Interviewer: A phenylalanine sits among the glutamates of one helix on our target, an 8-oxo-dGTP diphosphatase from Micromonosporaceae.

The target sequence is: MPISAYITGLRAHVGHDLLLLPGASGVVRDADGRILLLKRSDNGQWSLPAGMIDPGEQPADAALREIFEETGVVAEIERLGGVAMHGAQYPNGDRCEYLAVWFRCRAVGGEARPDGDESLEVGWFAPDELPEVGELTKLRIETTADPDSPPWFAQPGEAPAALGHKHGL

The starting minibinder, with 70 residues, is: MLTREEELEIAREVARKVIRRYKRRHPNFELDGARIKSMIAYIAYQLERTYGIEFDDEAEEIVREVLREQ

Folding the sequences together gives this model.
Amino acid sequence: MPISAYITGLRAHVGHDLLLLPGASGVVRDADGRILLLKRSDNGQWSLPAGMIDPGEQPADAALREIFEETGVVAEIERLGGVAMHGAQYPNGDRCEYLAVWFRCRAVGGEARPDGDESLEVGWFAPDELPEVGELTKLRIETTADPDSPPWFAQPGEAPAALGHKHGL
Amino acid sequence: MLTREEELEIAREVARKVIRRYKRRHPNFELDGARIKSMIAYIAYQLERTYGIEFDDEAEEIVREVLREQ
């Protein structure tokens, strides 16, 4: 995904040094309980809609915006899912750690569509028929399965999860 | 209390913000009918949720005008 002007400005000052950045994502379920996933063209992995929180933006609004921009789905927040730290290193040597905030969401409109010219795939998957996804995606799906559970957080002393892929969200 | 004229001006500004950001992220995309419908739905939800602005045919035409400007 293109680097935002905000990050580009920061990198002009810090080079590849570690940046600590805020991210938001949503686990969107349809009326049948199917989960919205997208396939990243860069690594072929199915993952949740996610992206950076912009300056001046609340995490919930960022999650809803990223869901729409990446999938075409209009969603509504049901509850906070949880918070965690995740690490990433990009092919150009940039290092990031993300504060990830994720939400349980429901679909309320729009239509999930792949963005064909960027090679992204988008789909709805039953929870017992999920494609292969990373551990952090599994955690977010699991911690949002119960509409009434409290938000999840890592126990004190647990290290931030390292993402095996080049993108941290 | 907002007048209807003020509500429609907000609708125009919200549409511009959403559409400009979407196009920056997807510079090579072409909007088709399904994507336009989803964009209108997203803007409608945001106007109603954030501003309490009723989304009717008049507000929809403003969104379509902004789409044609791009």

How does the binder meet that helix?

Designer: Its Y22, M39 and Y42 lie against that phenylalanine, the target's F68, while its R21 and R25 face nearby acids. All structures and outcomes here are computed, with nothing measured at the bench.

Interviewer: The start is our first reference. Binder R21, in helix 1, forms salt bridges with target D54 and E69. Loop residue F29 grazes D115 and D117, and R35, in helix 2, hydrogen-bonds to the P114 backbone. Would R21->W/F29->Y/R35->Q hurt binding?

Designer: Yes, it's predicted to hurt badly. The candidate has no reliable docked position. Tryptophan cannot replace arginine's charge pairing, which may matter, but three swaps share the blame.

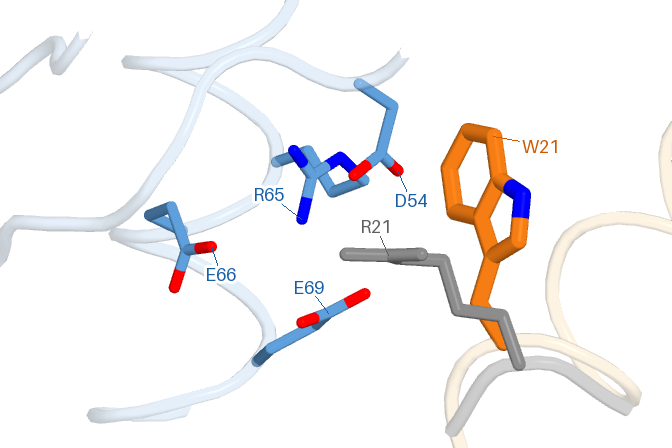
R21->W beside target D54, R65, E66 and E69, with the old side chain gray, the new one orange and the target blue. The close-ups each come from a single predicted structure, whose polar contacts are dashed; the text counts only contacts that most of the models share.

Interviewer: Binder loop residue D32 pairs with target R113, R35 sits near that same positive charge, and R49, in helix 2, pairs with D61. Is predicted binding lower or higher after D32->E/R35->N/R49->A?

Designer: Much lower. N35 hydrogen-bonds to R113, but E32 and A49 make no lasting contact, and binder Y42 leaves target R65. The lost salt bridges plausibly outweigh the new bond.

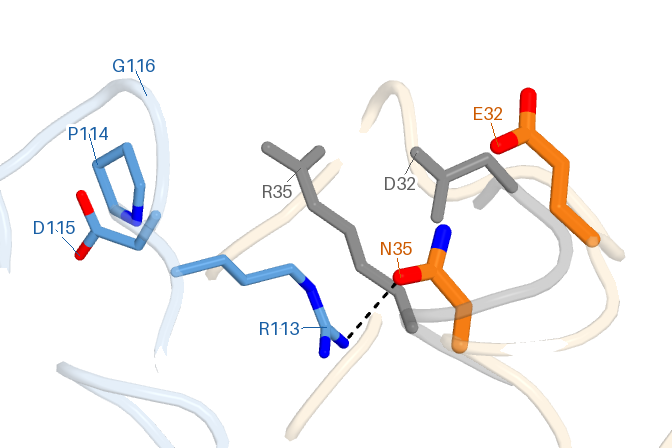
R35->N and D32->E near target R113, P114 and D115.

Interviewer: Would R21->M/D32->E/R35->Y count as affinity maturation? It alters the binder's links to target D54, E69, R113 and P114.

Designer: No, predicted affinity erodes sharply, and no convincing complex emerges. Removing both arginines beside an acidic surface could be responsible, though the swaps can't be separated.

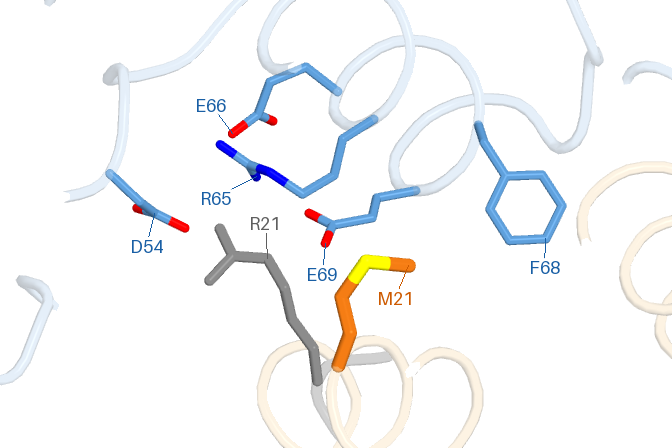
R21->M near target D54, R65, F68 and E69.

Interviewer: Binder S38, in helix 2, hydrogen-bonds to the backbone of target E111. Evaluate R21->Y/F29->Y/S38->A, which also changes the partner of D54 and E69 and the light touch on D115 and D117.

Designer: A far worse binder, by prediction, again with uncertain placement. Tyrosine lacks the positive charge and alanine lacks the hydroxyl, so several polar anchors may fail together.

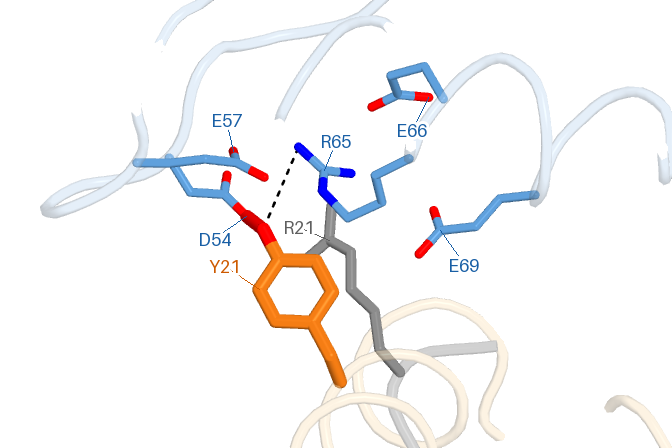
R21->Y near target D54, R65, E66 and E69.

Interviewer: Binder V18, in helix 1, has no regular contact with the target. Does V18->M sacrifice binding strength?

Designer: Yes, a great deal of predicted strength. M18 makes no lasting contact either, yet binder R21 and R25 stop packing against target E69, and R25 leaves M1. The longer side chain may disturb how helix 1 sits.

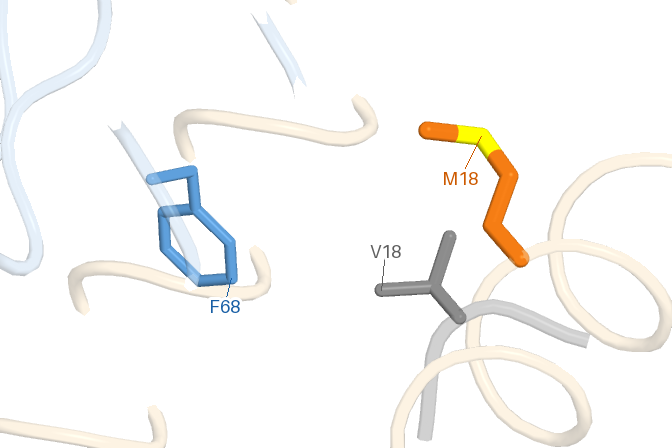
V18->M with target F68.

Interviewer: Would S38->N alone be expected to raise or lower binding? The serine's partner is the target's E111 backbone.

Designer: Raise it, most likely. N38 keeps that hydrogen bond and nestles against G72, G110 and E111, although binder R25 loses touch with M1. Glycines leave backbone accessible, and the larger amide seems to fill that space. This candidate becomes the reference.

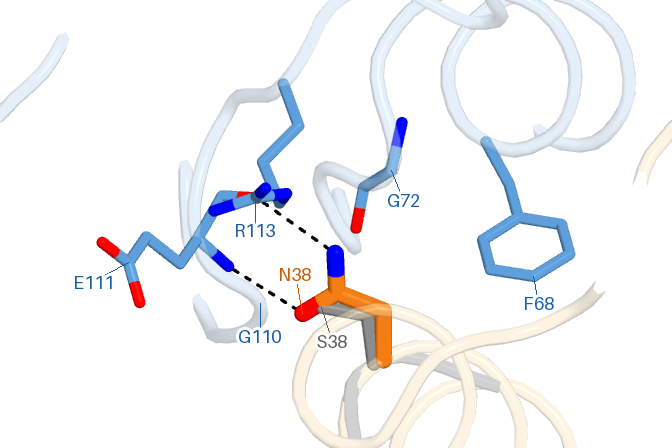
S38->N among target G72, G110 and E111.

Interviewer: Binder R21 pairs with target D54 and E69, but also lies near positively charged R65. Would R21->M by itself hurt?

Designer: Yes, it's predicted to hurt. M21 rests against R65, F68 and E69, but the salt bridges vanish. Their attraction apparently counts for more than greasy contact or relief from R65.

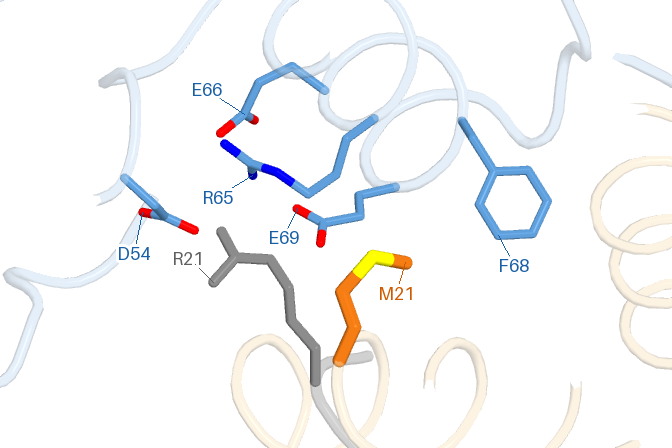
R21->M with target D54, R65, F68 and E69.

Interviewer: In the binder's loop, H26 hydrogen-bonds to target D117 and the E69 backbone, and leans on D115. Is binding lower or higher after H26->A?

Designer: Lower, the prediction says. A26 only brushes D117. A methyl group offers neither the reach nor the hydrogen bonds with which histidine seems to tie the target's helix and loop to the binder.

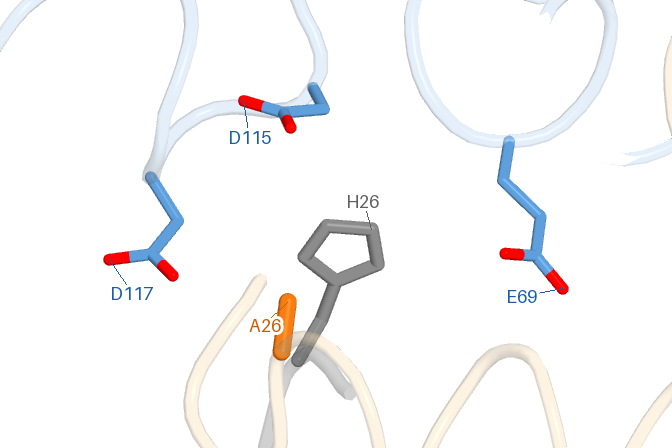
H26->A near target E69, D115 and D117.

Interviewer: Binder A41, in helix 2, just reaches target V74. Would A41->E mature affinity?

Designer: No, predicted affinity stays about flat. E41 gains a hydrogen bond to the G110 backbone, perhaps offset by the cost of pulling a carboxylate from water. The reference keeps alanine.

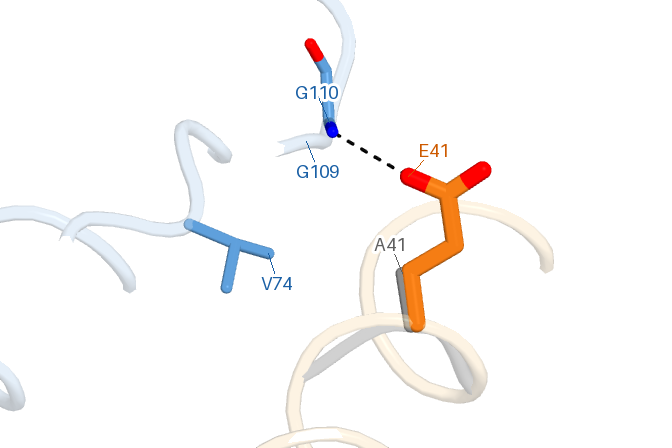
A41->E beside target V74, G109 and G110.

Interviewer: Binder R25, in helix 1, forms salt bridges with target E66, E69, E70 and E118. Evaluate R25->Y: better, worse or equivalent?

Designer: Worse, as modelled. Y25 lies against P2 and S4 instead. Binder R21 picks up E66, but that apparently can't make up for leaving the acidic cluster without R25's charge.

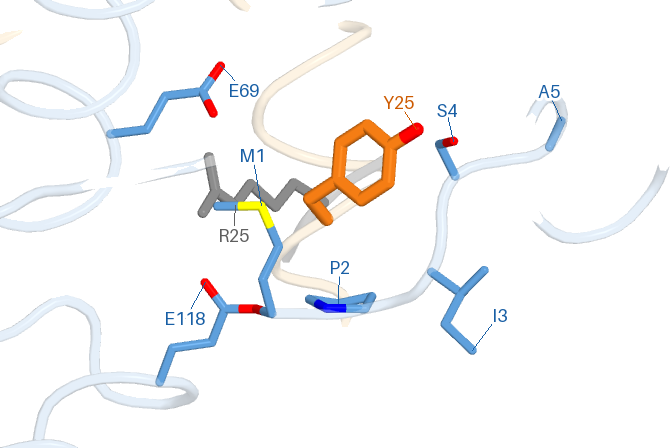
R25->Y with target P2, S4, E69 and E118.

Interviewer: Binder Y45, in helix 2, covers V74, E76 and V108 on the target's strands. Does Y45->F sacrifice strength?

Designer: No, predicted strength is essentially preserved. F45 covers the same residues, suggesting that the ring does the work and the hydroxyl is dispensable. With no clear gain, tyrosine stays.

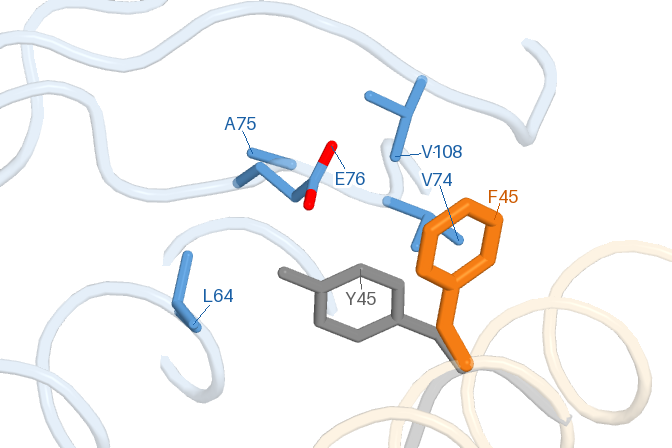
Y45->F against target V74, E76 and V108.

Interviewer: In this reference, binder D32 has no stable partner, R25 holds the glutamates and Y45 covers the strands. Would R25->T/D32->R/Y45->F be expected to raise or lower binding?

Designer: Lower it, most likely. T25 merely skims target E69 and D117, R32 finds no partner, and F45 packs as before. Since Y45->F alone is neutral, I suspect the lost charge at 25, though R32 may contribute.

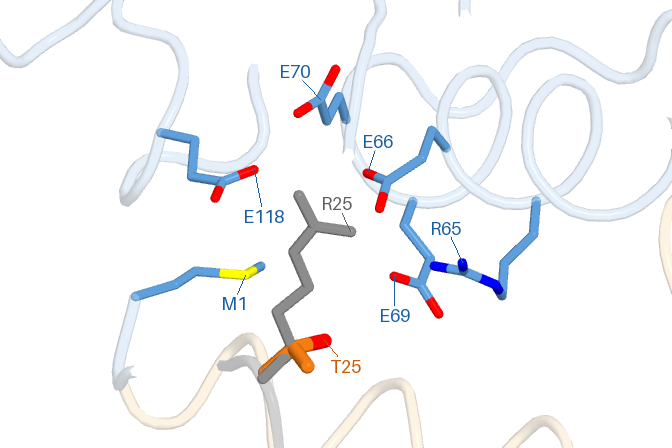
R25->T near target E66, E69, E70 and E118.

Interviewer: Would R25->M hurt? The binder's arginine both pairs with and lies along target E69 and E70.

Designer: Yes, it's predicted to hurt. M25 settles against P2, away from the glutamates, and binder R21 again picks up E66. A long, flexible side chain seems insufficient without the charge.

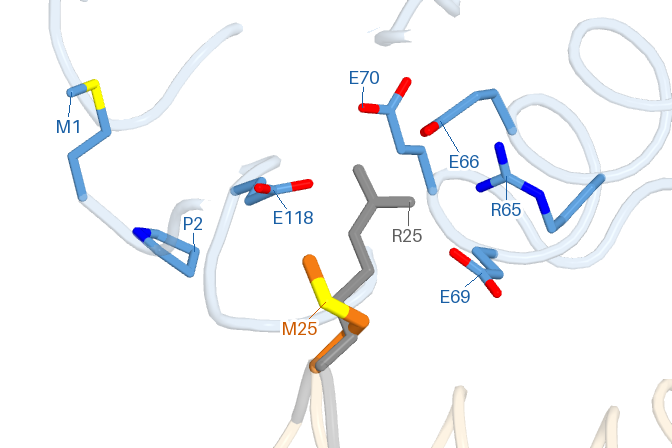
R25->M with target P2, E66, E69 and E70.

Interviewer: In the binder's helix 2, A34 touches target R113 and Y42 rests on F68 and V74. H26 bonds to E69 and D117. Is binding lower or higher after H26->L/A34->E/Y42->D?

Designer: Far lower by prediction, with no dependable binding arrangement. Aspartate would put a charge against a hydrophobic patch, and leucine can't make histidine's hydrogen bonds. Either could hurt, and E34's part is unknown.

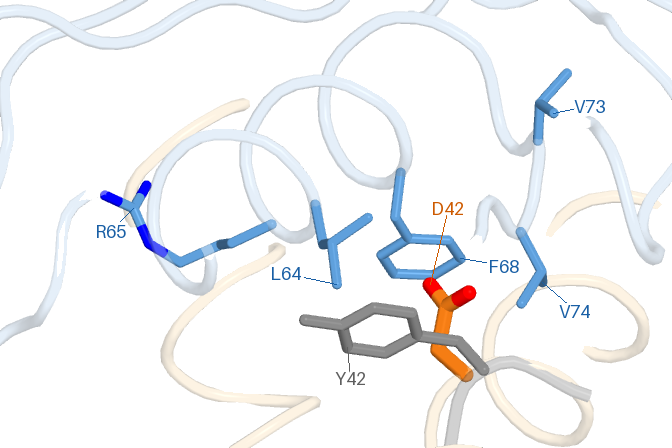
Y42->D, laid onto the earlier design's pose, near target F68 and V74.

Interviewer: Binder F29 now leans on target D115, with R25 at the glutamates and Y45 on the strands. Would R25->K/F29->A/Y45->F mature affinity?

Designer: No, computed affinity stays roughly level, so the reference stands. K25 keeps salt bridges to E66, E69 and E70, A29 loses contact, and F45 still covers V74 and V108. That fits position 25 mainly needing positive charge, although combined swaps can mask each other.

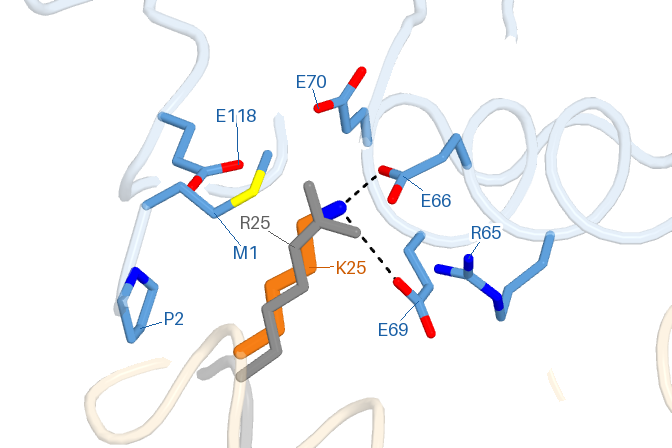
R25->K near target E66, E69, E70 and E118.

Interviewer: Binder A34 and R35 both touch target R113, and R35 bonds to the P114 backbone. T50, further along helix 2, has no steady partner. Evaluate A34->Q/R35->L/T50->K.

Designer: A better binder, as predicted, and the new reference. Q34 packs against E111 as binder N38 gives up that packing, L35 grazes R113, and K50 just reaches D61. Binder H26 gains a hydrogen bond to D115. Removing a positive charge beside R113 may help, but no swap can be credited alone.

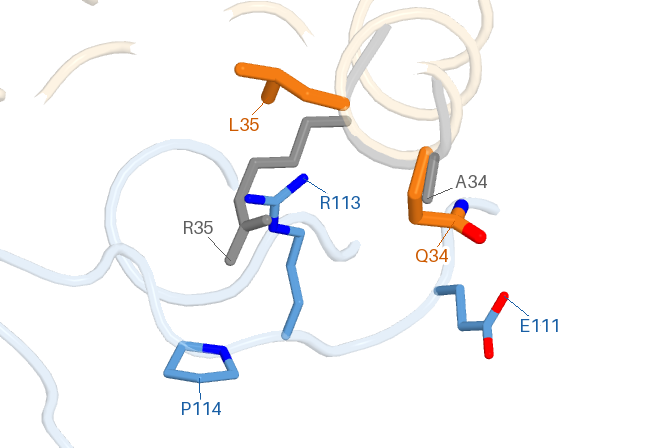
A34->Q and R35->L near target E111, R113 and P114.

Interviewer: Which design comes out best overall?

Designer: That one, carrying A34->Q/R35->L/S38->N/T50->K. It is predicted to bind better than the start, with a confidently modelled interface.

Its sequence is: MLTREEELEIAREVARKVIRRYKRRHPNFELDGQLIKNMIAYIAYQLERKYGIEFDDEAEEIVREVLREQ

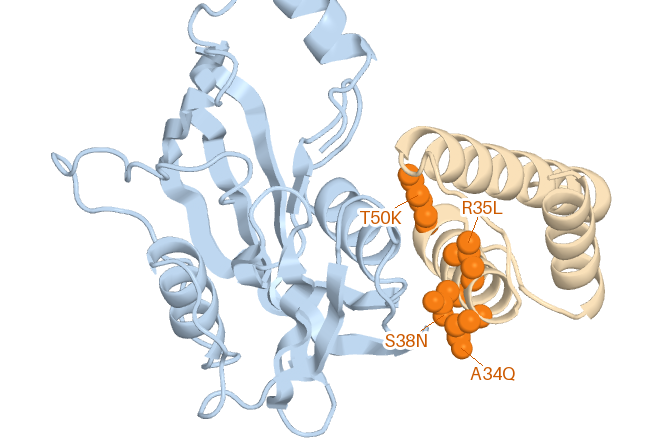
The final complex, with the target pale blue, the binder pale orange and side chains that differ from the start as orange spheres.

Interviewer: So what does this target want from a binder?

Designer: The predictions favor positive charge facing its acids: arginine at binder position 21 for target D54 and E69, and arginine or probably lysine at 25 for the cluster around E66 and E69. They favor histidine at 26 for hydrogen bonds to the E69 backbone and the acidic loop, and asparagine at 38 against the backbone around G72, G110 and E111.

Binder Y22, M39 and Y42 cover target F68 in the best design, though none is changed alone. At 45, either tyrosine or phenylalanine suits V74 and V108. Q34, L35 and K50 are supported only as a set.

The predictions argue against neutral residues at 21 or 25, alanine at 26 and, less certainly, an acid at 42. They also disfavor methionine at 18, even though that position makes no steady contact with the target.